Sequence Changes in a Minibinder Designed Against TsaE

The target was the tRNA threonylcarbamoyladenosine biosynthesis protein TsaE from Gemmataceae.

Target sequence: MTLDIPDLAATEAFGRRLGALLFRGAVVALVGPLGAGKTHLTRAIAGGLGVRNPAAVTSPTFVLIQEYPARLPVYHFDAYRLSGPREFADLGVDEYFAGDGVCVVEWADKVEPTLPAEQLRIVITAVDENRRRFELTAHGDRYAAVLAAL

Starting minibinder sequence: RTELMDLFGKEGDNWVRLIIRLDVDPDDAEANEELLEALIEEIEENFGEFLPDDSFRDRIREKFEELLQ

Modelled complex:
């Protein structure tokens, strides 16, 4: 599924709709270059899950994992500064993936071998200053059902 | 040396836990102090609205100093 996203407001609207459809144990893998909008989409997904103040969902330099209460707990991972899948696995991330919430992984391509095979993958590319293209790939029947409901 | 710091939110906060990655150098006190100041600024900038009180600076410093031992 490929979506053309005209601006940040459209990213926010899409992310909120996606967050409302996500389920216990869902894993969302975000891939794209620096500045593509991964954190904006993460914030919107968290908003759709009912995080009370989505503006607090940021991707600071030192923070690898952030946990937020919501309709389902939101676990945000930023792999940008990690050396690779081994360092990510050493954080104990399998407990989060097997857990009760929704995991959103930024820079997921850096840690792909450590991610569950069943996931929703979103590749974000910048078309220009404002426009984005989201390429969504569902790995697993529950994720395919989410895409069908978007 | 790479170290991990756990910073837990308080009841009622918008967040529960932060896992923070720091590259410390036990033999370079000036670099460590610069890193600590950068960390505190980042936490204030991103989460200051949701911190329970002003004691978070002391809490972060204590945890940072524990990592250096």
């Amino acid at each position: 599924m490929t979506l053309d996203i005209p601006d940040l407001a459209a990213t926010e609207a899409f992310g909120r709709r996606l967050g409302a459809l996500l389920f216990r144990g869902a894993v969302v893998a975000l891939v794209g270059p620096l500045g593509a909008g991964k954190t904006h989409l993460t914030r919107a997904i968290a908003g759709g899950l009912g995080v009370r103040n989505p503006a607090a969902v940021t991707s600071p330099t030192f923070v690898l994992i952030q946990e937020y209460p919501a309709r389902l707990p939101v676990y945000h991972f930023d792999a940008y500064r990690l050396s690779g899948p081994r360092e990510f696995a050493d954080l104990g991330v399998d407990e989060y993936f097997a857990g009760d919430g929704v995991c959103v992984v930024e820079w997921a391509d850096k840690v792909e071998p450590t991610l569950p095979a069943e996931q929703l993958r979103i590749v974000i590319t910048a078309v220009d200053e404002n426009r984005r293209r989201f390429e969504l790939t569902a790995h697993g029947d529950r994720y395919a059902a989410v895409l069908a409901a978007l | 040396r790479t170290e991990l710091m756990d910073l837990f939110g308080k009841e009622g906060d918008n967040w529960v836990r932060l896992i923070i990655r720091l590259d410390v150098d036990p033999d370079d006190a000036e670099a460590n102090e610069e890193l600590l100041e950068a960390l505190i600024e980042e936490i204030e900038e991103n989460f200051g609205e949701f911190l329970p009180d002003d004691s978070f600076r002391d809490r972060i410093r204590e945890k940072f100093e524990e990592l250096l031992q």

All structures and all effects of sequence changes were inferred from computational predictions, and none was measured.

The L4Y/G9L/N14D mutant was predicted to bind far more strongly than the starting design and became the parent. In the binder's first strand, Leu4 had touched only target Leu91, whereas Tyr4 also reached Leu64 and hydrogen bonded to Glu87, suiting a patch that is partly nonpolar and partly charged. Binder Asp14 rested against target Arg52, replacing the asparagine's hydrogen bond to the Asn53 backbone, and Leu9 made no lasting contact. The tyrosine offered a plausible explanation, although no change was isolated.

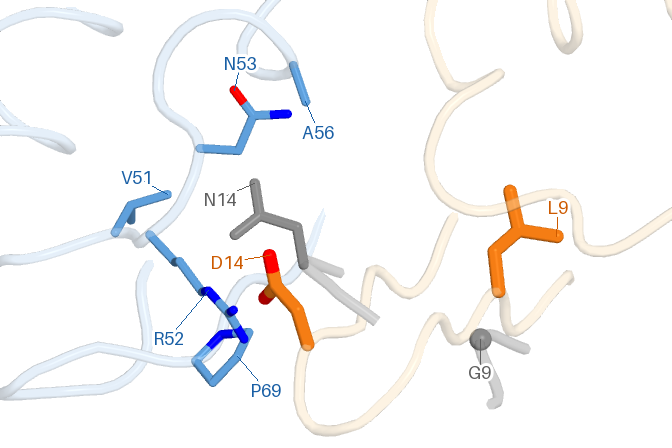
N14D and G9L with target Arg52, Asn53 and Pro69, showing old side chains in gray, new ones in orange and target residues in blue. Each close-up shows one of several predicted models, with close polar atoms joined by dashes; the text goes by what most predictions agree on, which may be fewer bonds.

When I19V/G48P was introduced, the modelled complex was weaker than the parent's. In the binder's second strand, Val19 retained the isoleucine's backbone hydrogen bonds with target Leu64 and Ile65 and its packing against Ile65. Binder loop position 48 had no consistent contact before or after, but Trp15 lost target Glu67 and Pro69. Replacing flexible glycine with proline may have strained the loop.

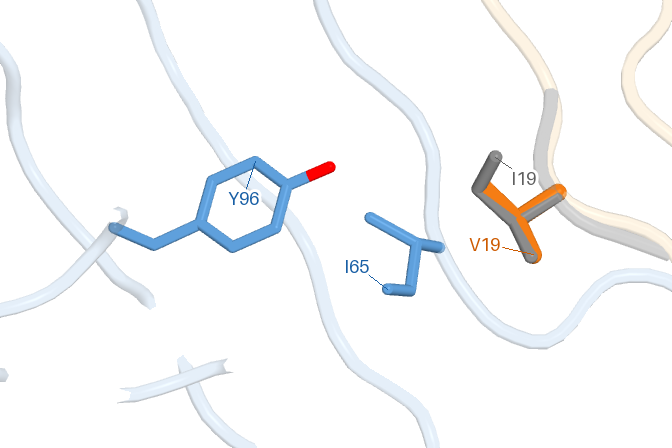
I19V with target Ile65 and Tyr96.

In terms of predicted binding, D14E/D23Q/L35W was a large step backward. Binder Glu14 gained a salt bridge with target Arg52, while neutral Gln23 gave up one with Arg81. In the binder's first helix, Trp35 lay against target Phe62 as leucine had, but binder Leu22 lost contact with that ring. The bulky tryptophan may have crowded the side chains gathered around it.

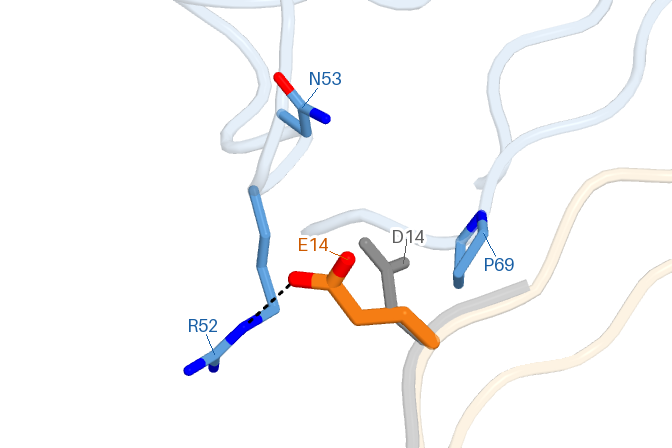
D14E with target Arg52, Asn53 and Pro69.

If tested, V16F/E42P would be expected to fall far behind the parent. Binder Phe16 preserved the valine's contact with target Tyr68. The binder's helical Glu42, however, had fitted against the target loop from Pro60 to Phe62 and hydrogen bonded to the backbone of Thr61 and Phe62, whereas Pro42 only grazed the loop. A proline side chain cannot accept such bonds and tends to distort helices, so both effects may have contributed.

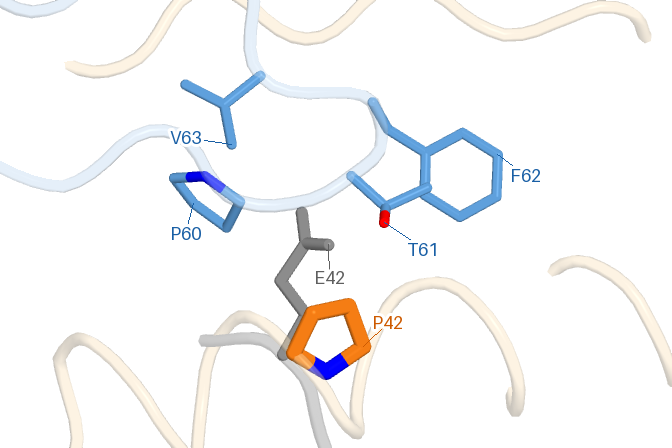
E42P with target Pro60, Thr61, Phe62 and Val63.

The prediction for I19V/E37Q/E49P was that it left binding about unchanged, and the parent was retained. Binder Val19 again preserved the strand pairing, and helical position 37 stayed clear of the target. In the binder's loop, Pro49 gave up the glutamate's hydrogen bond to target Asn53 and only brushed that residue, suggesting that the bond was dispensable.

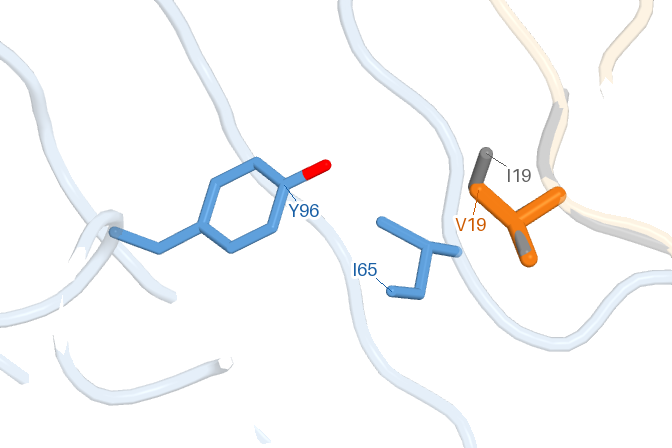
I19V beside target Ile65 and Tyr96.

The R17V/F47L mutant was predicted to bind much less strongly than the parent. Binder Val17 kept its backbone pairing and packing with target Glu67 but could not reproduce the arginine's salt bridge. In the binder's helix, Phe47 had contacted target Pro60, whereas Leu47 met Ala56. The contact between binder Tyr4 and target Leu64 also disappeared, as did the salt bridge from binder Asp23 to target Arg81. Losing the charge, the aromatic ring or both could have caused the decline.

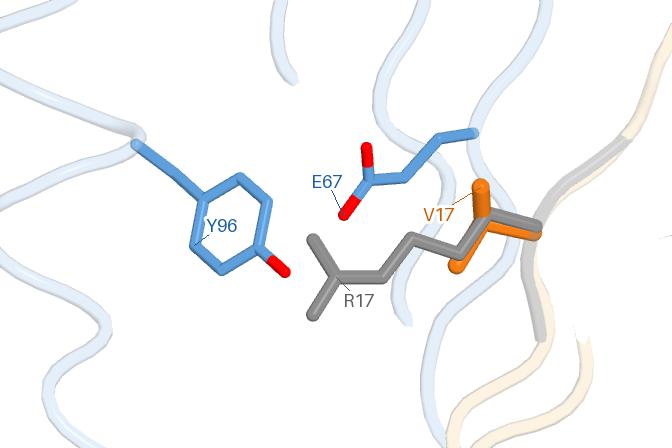
R17V with target Glu67 and Tyr96.

With D13S/E42Y introduced, the computed complex was much weaker. Binder Ser13 lost only a marginal contact with target Arg52. Binder Tyr42 hydrogen bonded to target Thr58 and lay against Pro60, Phe62 and Val63, but lacked the glutamate's bonds to the loop backbone. Binder Leu18 and Leu22 also parted from target Val63 and Phe62, respectively. The ring's new contacts apparently did not make up for the interactions lost.

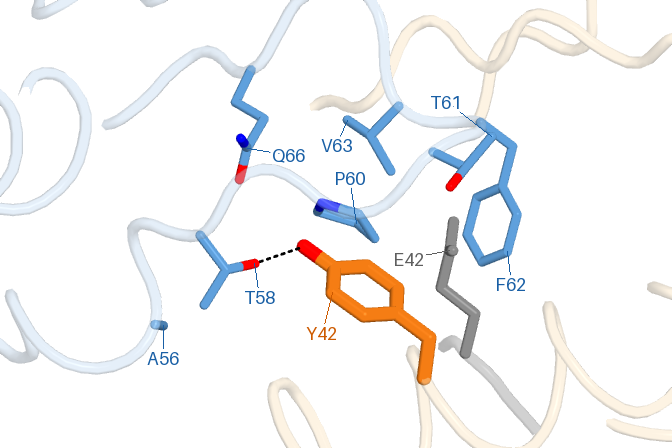
E42Y with target Thr58, Pro60, Thr61, Phe62 and Val63.

For predicted binding, V16L/F47L was a large setback. Binder Leu16 still touched target Tyr68, while Leu47 again exchanged target Pro60 for Ala56. Binder Asp23, Asn46 and Glu49 lost their respective polar links to target Arg81, Thr58 and Asn53. Since F47L had now accompanied a large decline with different partners, the phenylalanine seemed important, perhaps for seating the helix against the target loop, although it was not changed alone.

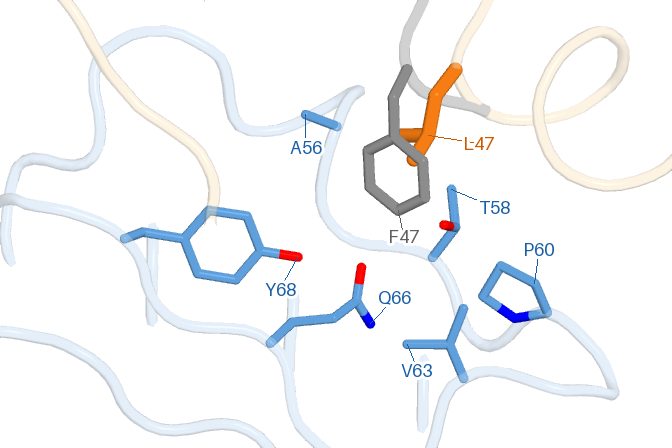
F47L with target Ala56, Thr58, Pro60 and Val63.

In a test, L35I/A38G/E42D would be expected to come out behind the parent. Binder Asp42 kept the glutamate's packing and hydrogen bonds along the target loop, as a shorter carboxylate might. Binder Ile35 and Gly38, however, scarcely reached target Phe62, which leucine and alanine had both contacted. Thinner packing around the ring was a possible cause, as was a less stable helix, since each new residue favors helices less than the one it replaced.

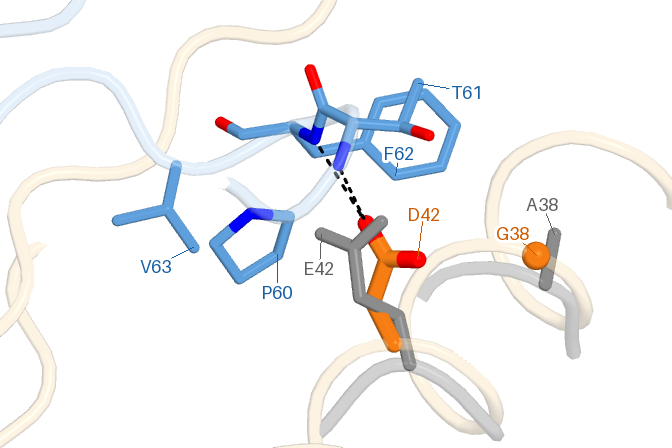
E42D and A38G with target Pro60, Thr61 and Phe62.

The modelling suggested that I19V/D23E/E49P left binding much as it was, so the parent stayed. Binder Val19 maintained the strand contacts, Pro49 again lost the hydrogen bond to target Asn53, and Glu23 failed to keep the aspartate's salt bridge with target Arg81. Loss of that bridge alone therefore seemed unlikely to explain the earlier declines.

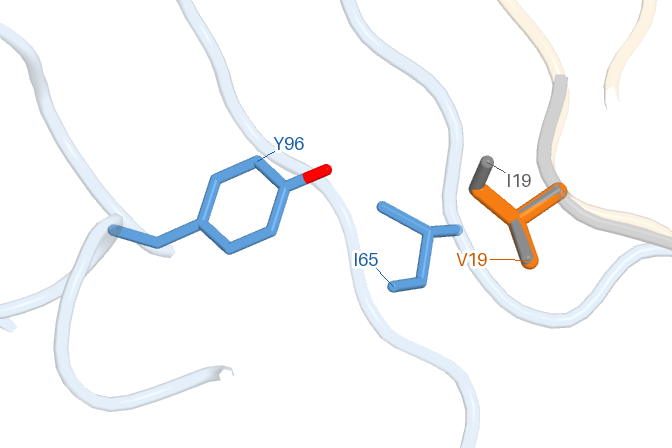
I19V near target Ile65 and Tyr96.

The V24I/E41D mutant was predicted to bind about as strongly as the parent and was not carried forward. Neither binder position, 24 in the second strand or 41 in the helix, engaged the target steadily before or after. Both changes conserved the character of the side chain, and a lost contact between binder Phe50 and target Ala56 had no evident cost.

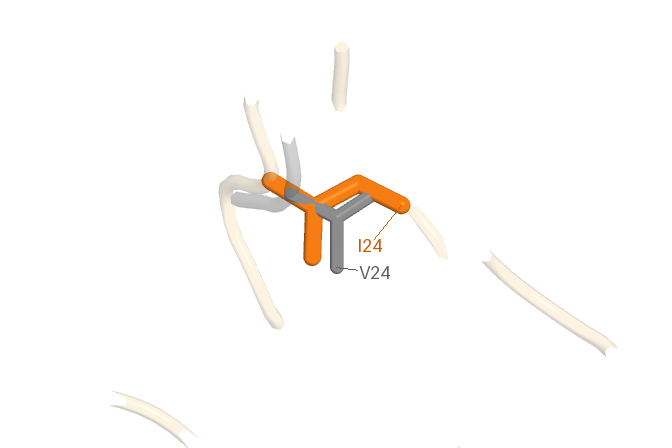
V24I, with no target residue close enough to be drawn.

When L18M/R21F was introduced, the predicted complex was far weaker. Binder Met18 kept the leucine's contact with target Val63 but lost Gln66. Binder Phe21 retained backbone pairing with target Phe62 and touched Leu82, but gave up the arginine's packing and salt bridge with Glu87 and a backbone hydrogen bond to Arg81. Removing a positive charge from beside target Arg81 might have helped, yet any relief appeared to be outweighed by the losses along the strand.

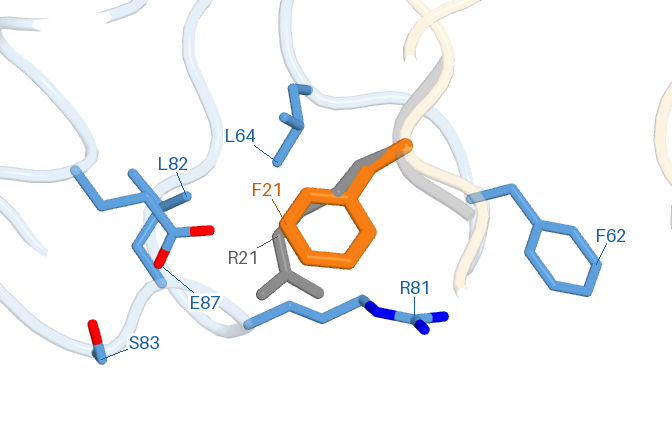
R21F with target Phe62, Arg81, Leu82 and Glu87.

In predicted binding, K10S/I19V was an improvement, and this mutant became the parent. Binder position 10 had no regular target contact as lysine or serine, and Val19 made the same contacts as isoleucine. The only addition was packing between binder Glu49 and target Asn53, so the contacts did little to explain the gain. I19V had already appeared in mutants that did not improve, which pointed tentatively to Ser10 or to the combination.

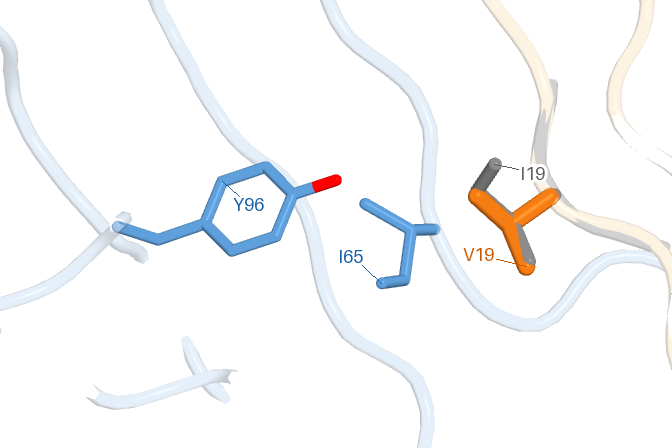
I19V alongside target Ile65 and Tyr96.

If tested, I20L/F50V would be expected to trail the new parent. Binder Leu20 kept the isoleucine's contact with target Phe62 and added Val63. In the binder's loop, however, Val50 no longer reached target Ala56 as phenylalanine had, and neighboring Glu49 lost its packing against target Asn53. A large side chain at position 50 may have helped hold this loop against the target.

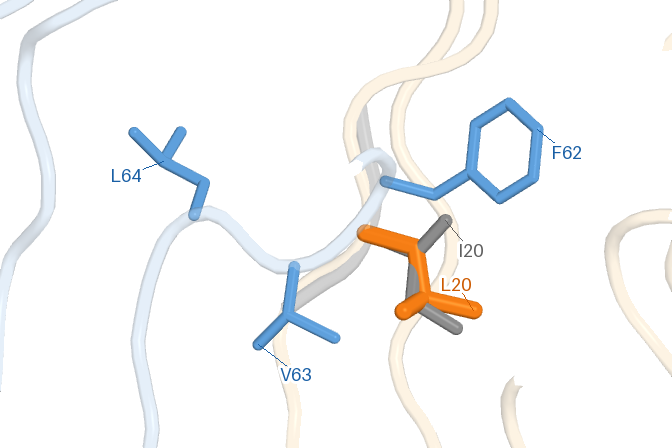
I20L with target Phe62, Val63 and Leu64.

The prediction for D14T/V19A/E42I was that it greatly weakened binding. Binder position 14 remained at the fringe of the interface near target Arg52, and Ala19 kept the strand pairing and contact with target Ile65, though with less nonpolar surface. Binder Ile42 still lay along target Pro60, Thr61 and Phe62 but could not hydrogen bond to their backbone, and binder Tyr4 lost packing against target Leu64 and Glu87. Nonpolar contact at position 42 appeared insufficient, although the other changes may have shared the cost.

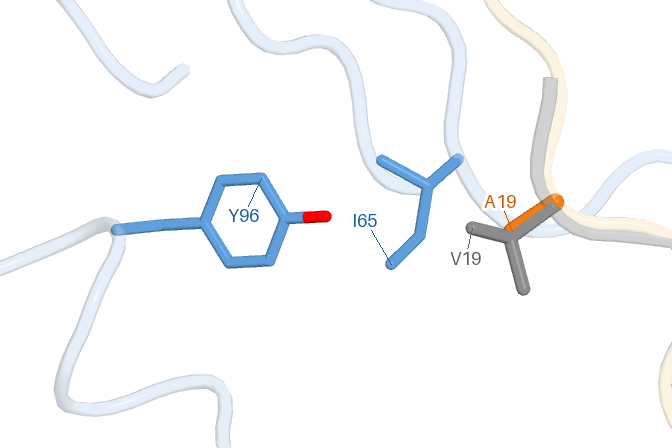
V19A with target Ile65 and Tyr96.

The R17A/E42N mutant was predicted to bind less strongly than the parent. Binder Ala17 preserved the backbone bond with target Glu67, which was the arginine's only steady contact in this parent. Binder Asn42 touched only target Phe62 and made no hydrogen bonds to the loop. Since the similarly sized aspartate had kept those bonds, a negative charge seemed better suited to this backbone than a neutral amide.

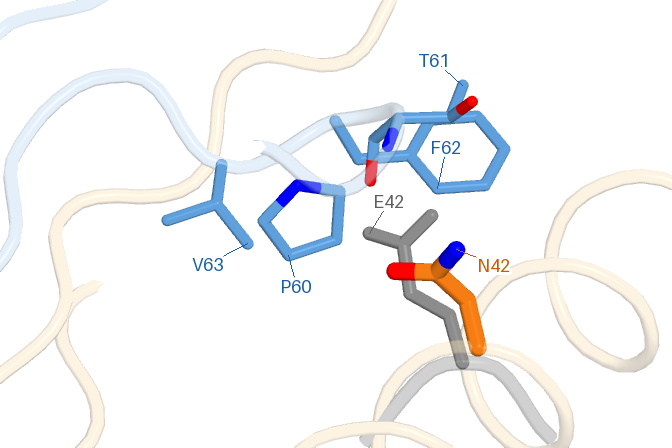
E42N with target Pro60, Thr61 and Phe62.

Once D23G/E42G/E49Q was introduced, the modelled complex was far weaker. Binder Gly23 lost a faint contact with target Arg81, and Gln49 lost the hydrogen bond to target Asn53, but similar losses had been tolerated before. With no side chain, binder Gly42 hardly met target Phe62, and binder Leu22 and Leu35 also lost that ring. This suggested that the glutamate helped organize the surrounding packing, though the glycines may also have loosened the fold.

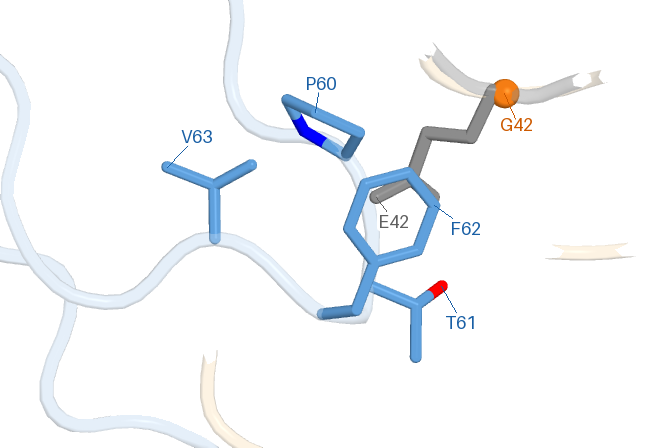
E42G with target Pro60, Thr61 and Phe62.

In terms of computed binding, L18D/V19W/E42H was a large step back. The mutant could not be placed reliably on the target, so its contacts were unknown. In the parent, binder Leu18 had touched target Gln66, Val19 had lain against Ile65, and Glu42 had bonded to the loop backbone. Adding a charge and a bulky ring to the paired strand while removing the helix's carboxylate may have disrupted both parts of the interface.

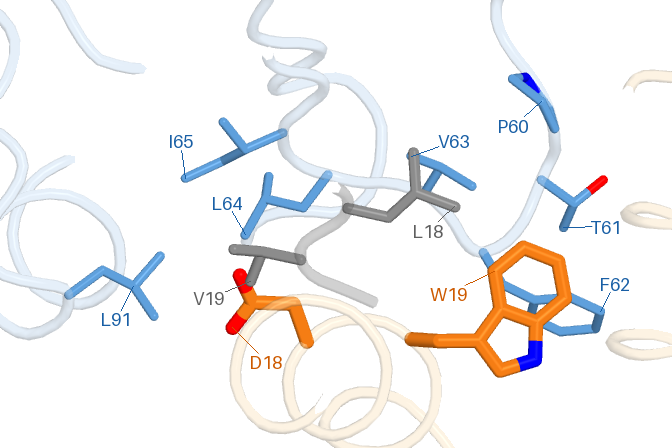
V19W and L18D laid onto the parent's pose, with target Phe62, Val63, Leu64, Ile65 and Leu91.

If tested, E44R/E49P would be expected to come out ahead of the parent, and both changes were kept. Binder position 44 made no steady target contact with either charge. Binder Pro49 stayed against target Asn53 without the glutamate's hydrogen bond, while binder Asp13 gained a backbone hydrogen bond to target Arg52 and binder Phe50 reached target Tyr68. Proline may have stiffened the loop favorably, but earlier mutants containing E49P had only matched their parent, so Arg44 or the altered background could also have been responsible.

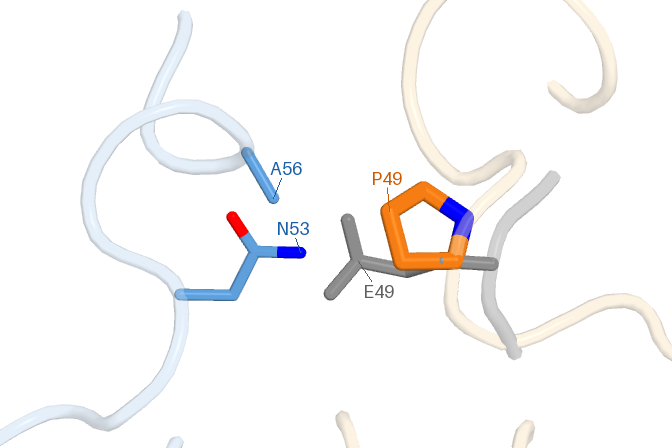
E49P with target Asn53 and Ala56.

This mutant was the best design overall. It carried L4Y/G9L/K10S/N14D/I19V/E44R/E49P, had a confidently modelled interface, and was predicted to bind far better than the starting design.

Final sequence: RTEYMDLFLSEGDDWVRLVIRLDVDPDDAEANEELLEALIEEIRENFGPFLPDDSFRDRIREKFEELLQ

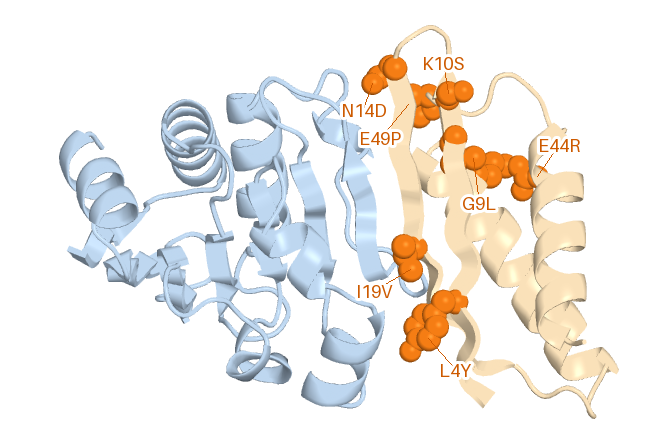
The final complex, with the target in pale blue, the binder in pale orange and side chains that differ from the start as orange spheres.

Taken together, the predictions favored a binder strand paired through the backbone of positions 17, 19 and 21 with target Glu67, Ile65, Leu64 and Phe62. Valine or isoleucine suited position 19, and the best design kept Arg17, Leu18 and Arg21, the last in a salt bridge with target Glu87. Alongside, binder Tyr4 offered a ring to target Leu64 and Leu91 and a hydrogen bond to Glu87. Target Phe62 was surrounded by the binder's nonpolar Ile20, Leu22, Leu35, Ala38 and Leu39. The most consistent preference was for glutamate at binder position 42, bonded to the backbone of target Thr61 and Phe62: every mutant that replaced it fared worse, although each carried other changes. Aromatic side chains appeared preferable at binder positions 47 and 50, which finally lay against target Pro60 and Tyr68, respectively.

The predictions argued against glycine or proline on the helix's contact face, against crowding or thinning the packing around target Phe62, and against combining charge at binder position 18 with bulk at 19. They were more tolerant at peripheral binder positions such as 10, 24, 37, 41, 44 and 49, and favored designs that varied these edges while preserving the paired strand, the nonpolar cluster and Glu42.